Interviewer: What is the target?

Designer: It is a SET domain-containing protein from Acanthamoeba castellanii medusavirus, possibly just one domain of it.

Interviewer: Here are the sequences.

Target: MEDTKAQRPRRKDDREGWAAYAEAHHVIAPSTIPEAGRGVFLTVDLPAGVDLGLYTGRLLTRKEMETTESLYVLERHNQHTRRLEWVDADCEEGNWLRFINQNSPGKRNNVRIMRNGRFKTKRAIAAGDELFVSYGNEYWQGLEARTGSNHRR

Starting minibinder: SAREEVLDLLDRAAKVARESDRAFLRLMQEAVKLMEKNGIASPEVVSRVAELLEKMAEQFEEGGDGQEVLMGVQERLAERLRRYVESLR

A model of the two together, with the target as the first chain:
């Protein structure tokens, strides 16, 4: 018998397990935001606070980041080198996370981006829902979520 | 016509500006590229592009620090427009 499909992890801190589960249980389809092209929809429920994996792509030099027209560049902090890195997912190395659309601050976001470039669910997400992230808001919300407070003004 | 295509792109960008930063910038990049390709630089069109980019810049400032990469893309697109218009004088 074959049992190769990623299974729902038992523990929320099973980072690789949740990332594999999410990757195995999503579809790419037209976004619910007009003009946004494709978006990501879950085919299973995900609880809040689980890992979706690392945003992948080509590392840019600072010069490349300062001149790029790519709309798929993520800034992340590398804890080992203590430097900022820029990852451009508009290439073969870019994974499914690049199709998660931005939504303007606060409205529909159900995914956040961690400083290291990994994505996590911000709240529980039902099967059939589109994933949304705010690149602009996740920094503030990441800080506020750890303290339980909202943005000030 | 190419002018009509530019105006259509700008209208579509305005409609999504509060929904998706990426969609807005993609449409604006396409509009400026089409202007450059076809030599379009009428004051009406240039003013509309500049106005939309300025409004997005205001949105980025309200949205906080996490938008730095996309804010950079927007700023460079605005500079690209300015240089293009000056190259025609």
């Amino acid at each position: 018998m074959e049992d190769t499909k990623a299974q729902r992890p038992r523990r929320k801190d099973d980072r690789e397990g949740w990332a594999a589960y999410a990757e195995a249980h999503h579809v790419i389809a037209p976004s619910t935001i007009p003009e946004a092209g494709r978006g990501v929809f879950l085919t299973v429920d995900l609880p809040a606070g689980v890992d979706l994996g690392l945003y992948t792509g080509r590392l840019l030099t600072r010069k490349e980041m300062e001149t790029t027209e790519s709309l798929y560049v993520l800034e992340r902090h590398n804890q080992h080198t203590r430097r900022l890195e820029w990852v451009d997912a508009d290439c073969e190395e870019g994974n499914w996370l690049r199709f998660i659309n931005q939504n303007s601050p606060g409205k529909r976001n159900n995914v956040r981006i961690m400083r290291n470039g990994r994505f996590k669910t911000k709240r529980a997400i039902a099967a059939g829902d589109e994933l949304f992230v705010s690149y602009g808001n996740e920094y503030w919300q990441g800080l506020e979520a750890r303290t339980g407070s909202n943005h000030r003004r | 016509s190419a002018r009509e295509e530019v105006l259509d792109l700008l209208d579509r960008a305005a409609k999504v500006a509060r929904e998706s930063d990426r969609a807005f910038l993609r449409l604006m990049q396409e509009a400026v590229k089409l202007m450059e390709k076809n030599g379009i630089a009428s004051p009406e069109v240039v003013s509309r592009v500049a106005e939309l980019l300025e409004k997005m810049a205001e949105q980025f400032e309200e949205g906080g620090d996490g938008q730095e990469v996309l804010m950079g893309v927007q700023e460079r697109l605005a500079e690209r427009l300015r240089r293009y218009v000056e190259s025609l004088r």

Where does the binder sit?

Designer: Its first two helices meet a target loop bearing Glu35. Its second and fourth helices, and the loop before the fourth, lie along the target's stretch from Glu66 to Val73. Every structure and binding effect here is computed rather than measured. Each mutant is compared with the baseline, the best design so far.

Interviewer: What do R12F, R22I, Q67S and R80F do to the binder?

Designer: They bring a large predicted loss, with no reliable pose. In the baseline, helical Arg12 and Arg80 form salt bridges with target Glu35 and Glu69, while Arg22 hydrogen-bonds to target Tyr135 and the backbone of Leu71 and Arg98. Hydrophobic side chains cannot make those bonds, which may explain it.

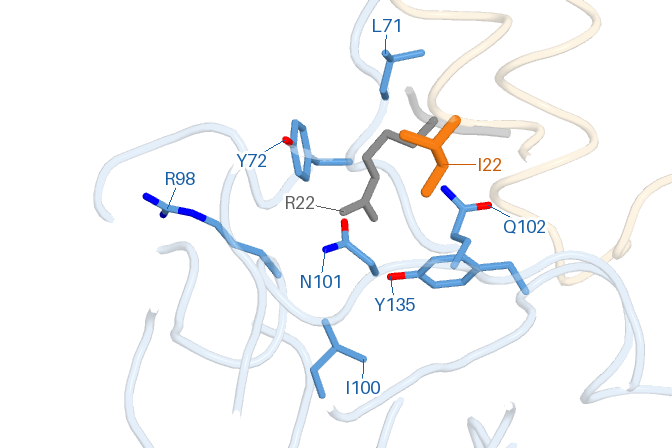
R22I on the baseline pose near target Leu71, Arg98 and Tyr135, with the old side chain gray, the new one orange and target residues blue. Only one of the repeated predictions is pictured each time, with dashes for its possible hydrogen bonds; the text counts only contacts that most of the models share.

Interviewer: And R12D, E19Y, Q67L and R76N?

Designer: This mutant is predicted to bind more weakly. Asp12 puts a negative charge beside target Glu35, and binder Ala23 and Leu27 lose their packing there. Loop residue Tyr19 trades backbone hydrogen bonds for packing on target Ile33 and Pro105. Leu67 rests on target Tyr135, and Asn76 keeps the arginine's hydrogen bonds. Repulsion is a plausible cause, though not isolated.

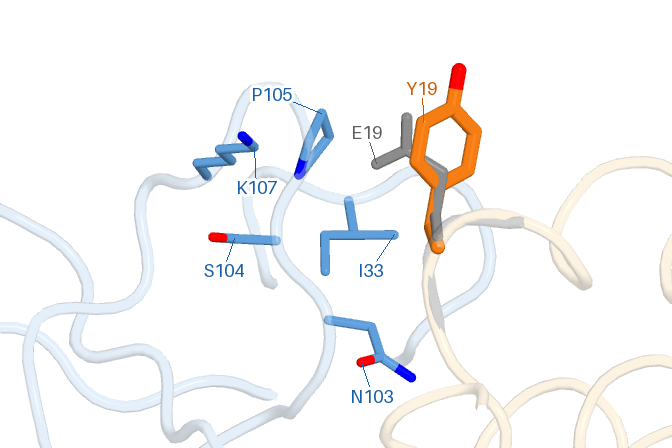
E19Y with target Ile33, Asn103, Ser104 and Pro105.

Interviewer: What about R12G with D21E?

Designer: The pair is predicted to impair binding severely, and the pose becomes uncertain. Gly12 gives up the salt bridge to target Glu35 and may loosen the first helix. Asp21, in the second helix, only grazes target Gln102 and Ser104, so I suspect the glycine more.

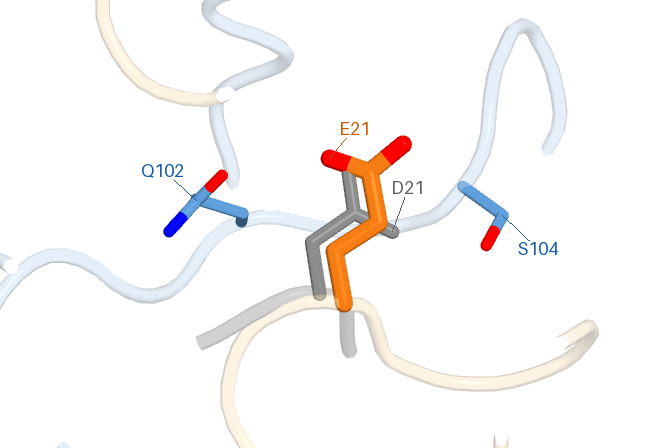
D21E on the baseline pose, with target Gln102 and Ser104.

Interviewer: How do R12L, R18N, G63K and Q67D fare?

Designer: Expect a much weaker binder, without a dependable pose. Binder positions 18, 63 and 67 have only glancing contacts in the baseline, so the clearest casualty is again Arg12's pairing with target Glu35.

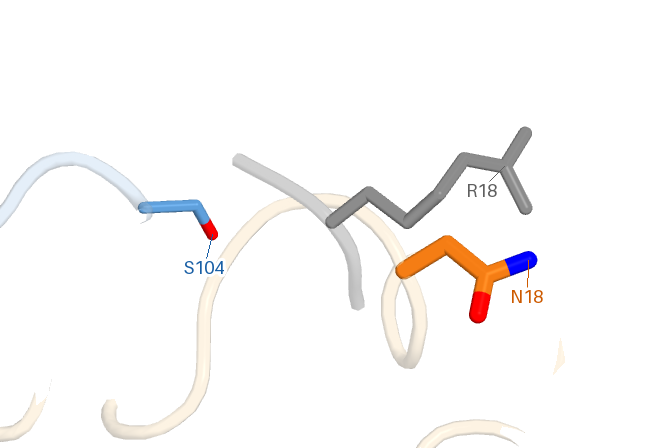
R18N on the baseline pose, beside target Ser104.

Interviewer: What happens with the loop edits E19L and L70A?

Designer: They are expected to reduce affinity. Leu19 keeps a backbone bond to target Ser104 and packs on Pro34, but loses the bond to Asn103. Ala70 seems too short to reach target Leu71, leaving a hydrophobic contact unmade.

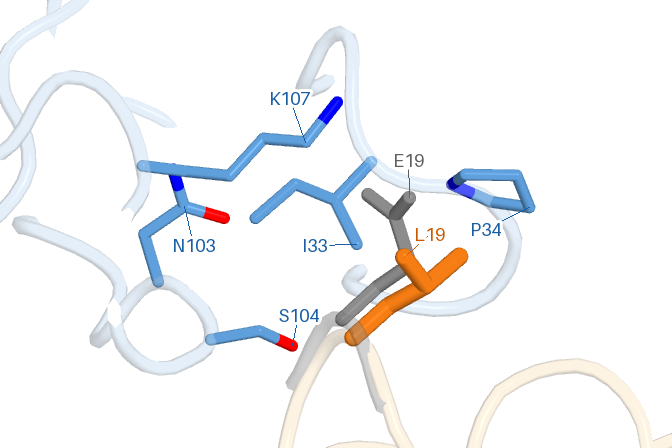
E19L with target Pro34, Asn103 and Ser104.

Interviewer: And L70K with R76K?

Designer: That is a predicted loss. Lys70 no longer packs on target Leu71. In the fourth helix, Lys76 lies against target Met65 instead of hydrogen-bonding to the backbone of Glu66 and Thr68. The pose shifts and binder Arg80 loses its salt bridge, so the effects reach beyond the edited positions.

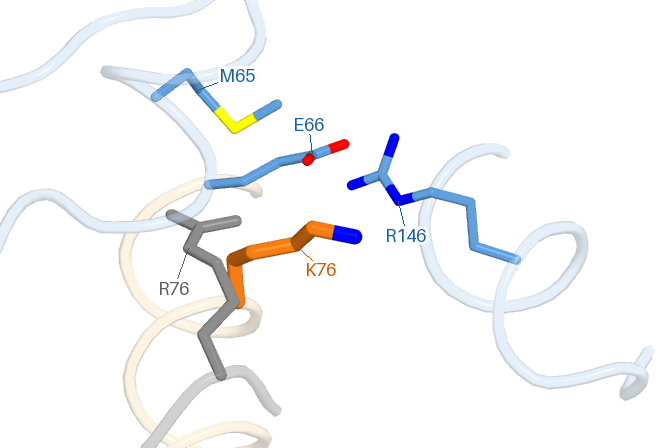
R76K with target Met65 and Glu66, the old binder overlaid on the new pose.

Interviewer: What follows from E19K, D21N, R26T and R80I?

Designer: The mutant is predicted to bind far more weakly, and no pose is trustworthy. Helical Arg26 and Arg80 pair with target Glu35 and Glu69 in the baseline. Removing both charges could release the binder at two places, though the other edits may contribute.

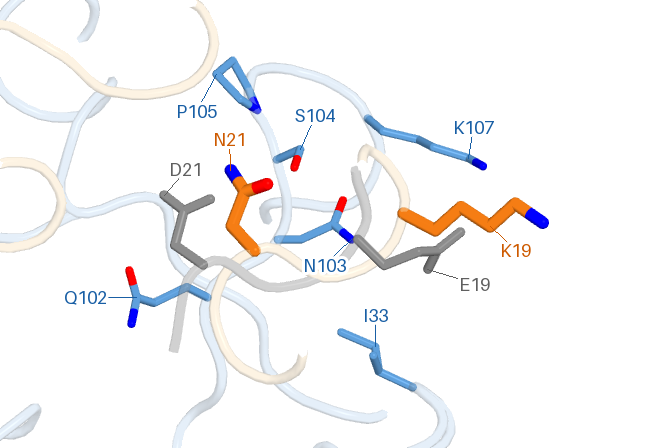
E19K and D21N on the baseline pose, near target Gln102, Asn103 and Ser104.

Interviewer: What about E68F and G72H?

Designer: Together they are predicted to improve binding, and this mutant becomes the baseline. Neither original residue has a lasting target contact. Now Phe68, in the loop, packs on target Tyr55, Leu74 and Ile113, a hydrophobic patch that should suit a ring better than a carboxylate. His72, in the fourth helix, packs on target Met65. Either or both could supply the gain.

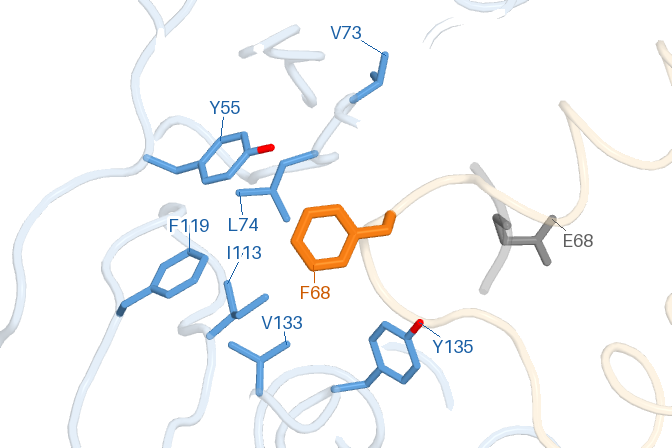
E68F with target Tyr55, Leu74 and Ile113, the old binder overlaid on the new pose.

Interviewer: How do R3E, D21P, G66P and F68E compare?

Designer: They are expected to reduce affinity sharply. Glu68 abandons the hydrophobic patch and sits near target Glu75, a like charge. Pro66 packs on target Trp140, but the prolines may constrain the backbone, and binder Arg26 loses its salt bridge. Position 3 has no steady contact either way.

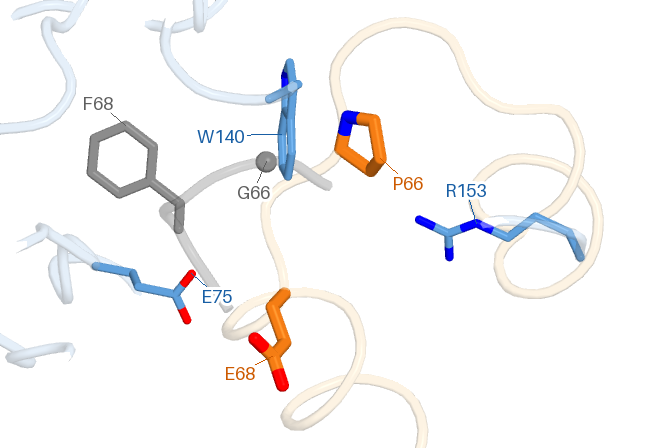
F68E and G66P with target Glu75 and Trp140, the old binder overlaid on the new pose.

Interviewer: And R12V, E19Q, L25E and R76K?

Designer: The predicted loss is large, and the binder cannot be placed reliably. Besides removing Arg12's salt bridge and altering position 76, this puts a charge where Leu25, in the second helix, packs on target Leu71. That greasy neighbor is probably a poor partner for glutamate.

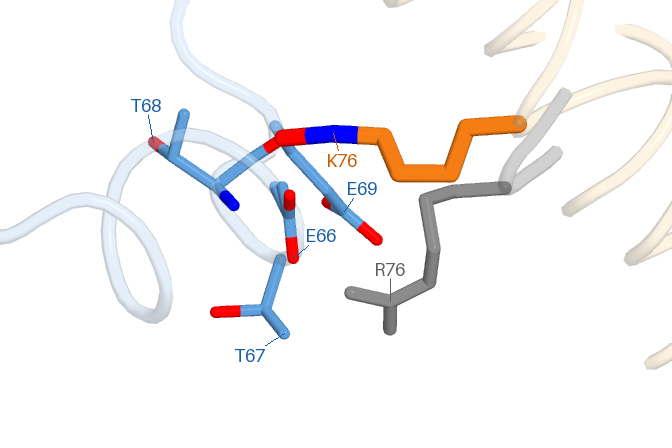
R76K with target Glu66, Thr67, Thr68 and Glu69.

Interviewer: What do E19K, Q29M, F68M and R76Q give?

Designer: This mutant is predicted to bind more tightly and takes over as the baseline. Lys19 makes a backbone bond with target Ser104. Met29, in the second helix, trades a hydrogen bond for packing on target Glu69 and Leu71. Gln76 packs on target Thr67 and bonds to Thr68's backbone. Met68 keeps target Tyr55 and Leu74, exchanging Ile113 for Tyr72 and Tyr135.

Nearby, binder Gln67, Val69 and Leu70 gain contacts too. Flexible methionine may let the loop settle more closely, but no edit can be credited alone.

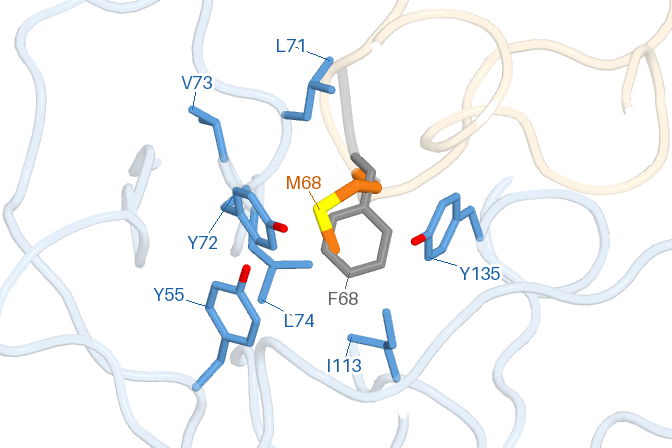
F68M with target Tyr55, Tyr72, Leu74, Ile113 and Tyr135.

Interviewer: What about G66E, Q67R, L70K and H72Q?

Designer: They are predicted to impair binding greatly. Baseline Gln67 hydrogen-bonds to the backbone of target Glu75, Met114 and Tyr135, whereas Arg67 holds no steady contact. Glu66 loses glycine's backbone bond to target Arg152, Lys70 leaves target Leu71, and Gln72 gives up histidine's packing. The pose shifts, suggesting that the loop depends on a close fit.

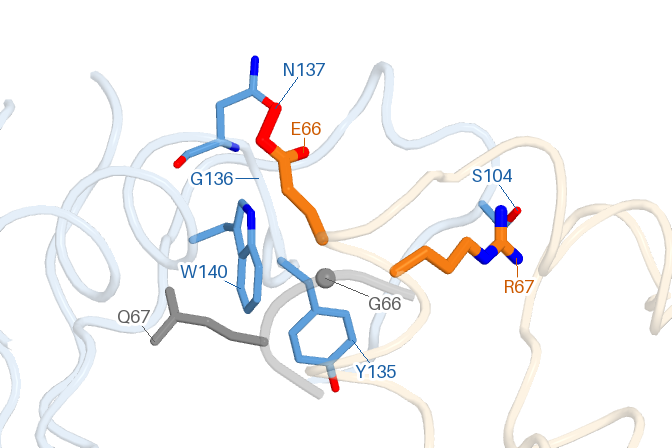
Q67R and G66E near target Tyr135, Gly136 and Asn137, the old binder overlaid on the new pose.

Interviewer: And K33Y with Q67E?

Designer: This is expected to be a far weaker binder. Tyr33, in the second helix, forfeits lysine's salt bridge with target Glu69. Glu67 loses glutamine's bonds and packing, and the pose moves. Glutamate has a similar shape, but its side chain cannot donate hydrogen bonds to backbone carbonyls, which may matter here.

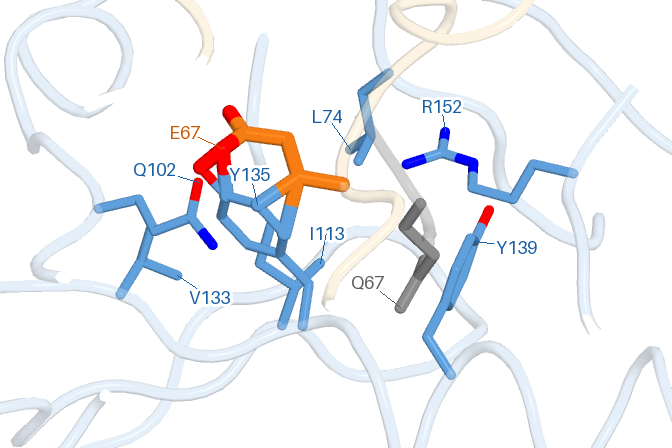
Q67E with target Ile113, Tyr135 and Tyr139.

Interviewer: How do V16I and K19R fare?

Designer: Predicted binding is essentially unchanged, so the baseline stays. Ile16, in the first helix, packs on target Pro34 instead of Glu35. Arg19 keeps the backbone bond to target Ser104 and adds a bond to Asn103, but approaches the like charge of Arg108. These differences may cancel.

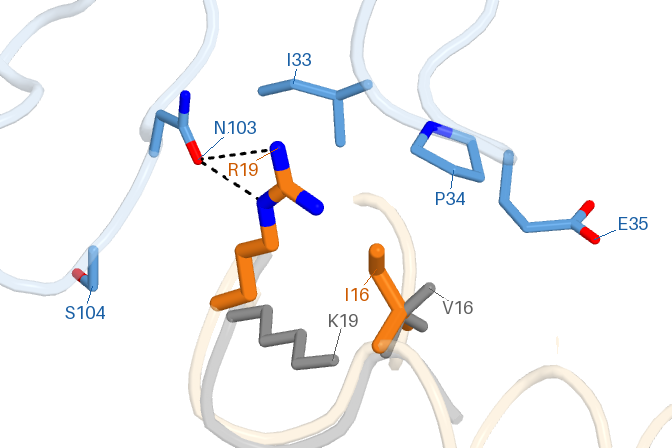
K19R and V16I with target Pro34, Glu35, Asn103 and Ser104.

Interviewer: What about L25K, L27F, K33R and V69I?

Designer: A large loss is predicted. The three helical replacements keep their partners, so their contacts explain little. In the loop, Ile69 still packs on target Val73 but loses valine's backbone bond there and its packing on target Met65, Glu75 and Arg152. The pose shifts, perhaps because space is tight.

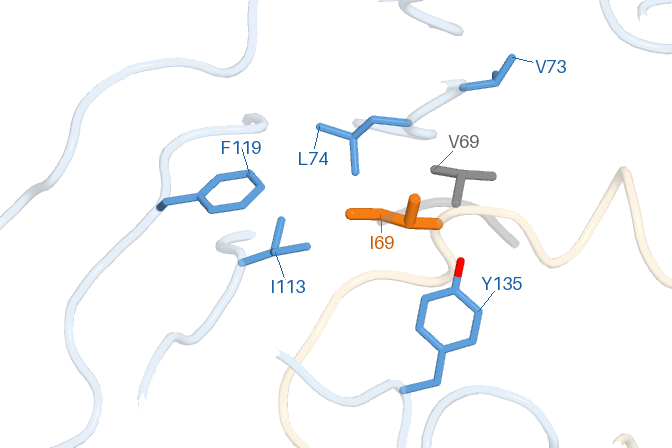
V69I near target Val73 and Leu74, the old binder overlaid on the new pose.

Interviewer: And R12I, A23E, H72N and E75N?

Designer: They are expected to reduce affinity steeply, leaving no credible pose. Ile12 cannot form a salt bridge with target Glu35, and Glu23 would bring a like charge to where alanine packs against it. Asn72 may also lose histidine's packing on target Met65, Glu66 and Arg152. Binder Glu75 has no steady contact to lose.

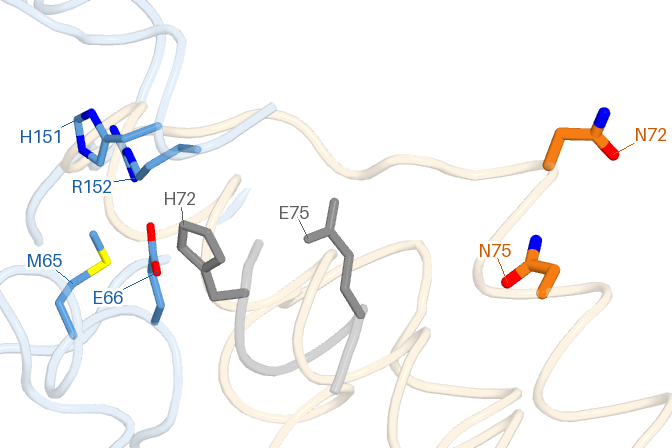
H72N and E75N on the baseline pose, near target Met65, Glu66 and Arg152.

Interviewer: What do R22A, A23M, M68V and V69A do?

Designer: The mutant is predicted to bind much more weakly, with its placement unresolved. Ala22 cannot supply arginine's hydrogen bonds, and Met23 adds bulk beside target Glu35. Shortening binder residues 68 and 69 probably thins the loop's packing around target Val73 and Leu74.

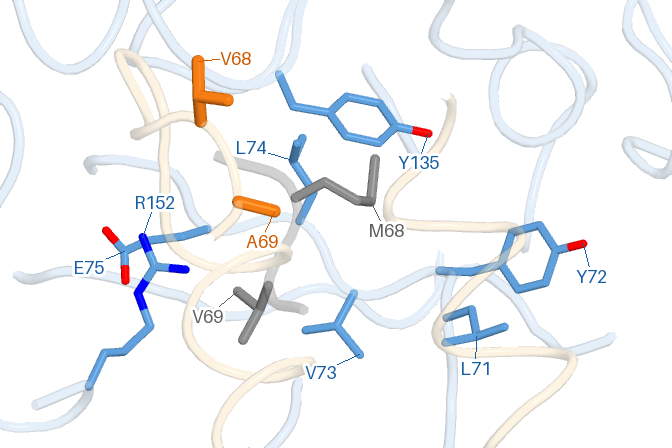
M68V and V69A on the baseline pose, near target Tyr72, Val73, Leu74 and Tyr135.

Interviewer: Which design comes out best?

Designer: The one carrying E19K, Q29M, E68M, G72H and R76Q. It is predicted to bind far more tightly than the start, with a confidently modelled interface.

Its sequence is: SAREEVLDLLDRAAKVARKSDRAFLRLMMEAVKLMEKNGIASPEVVSRVAELLEKMAEQFEEGGDGQMVLMHVQEQLAERLRRYVESLR

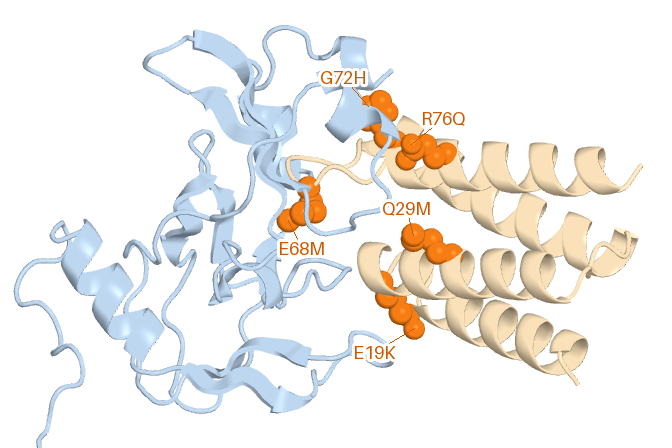
The final complex, target pale blue and binder pale orange, with side chains that differ from the start as orange spheres.

Interviewer: What does this target want from a binder?

Designer: The predictions favor positive charges facing its glutamates: binder Arg12 and Arg26 at target Glu35, and Lys33 and Arg80 at target Glu69. Between them, binder Arg22 donates hydrogen bonds, while Leu25, Met29 and Leu70 cover target Leu71.

They also favor a closely fitting binder loop: glycine at 66, a neutral amide at 67, methionine or phenylalanine at 68 for the patch around target Tyr55 and Leu74, and valine at 69. Beyond it, binder His72 adds packing and Gln76 bonds to the target backbone.

Avoid acids facing target Glu35 or the hydrophobic patch, stripping away the salt bridges, and charging or shrinking the loop's packing residues. Since the edits come in groups, these patterns are firmer than the case for any single residue.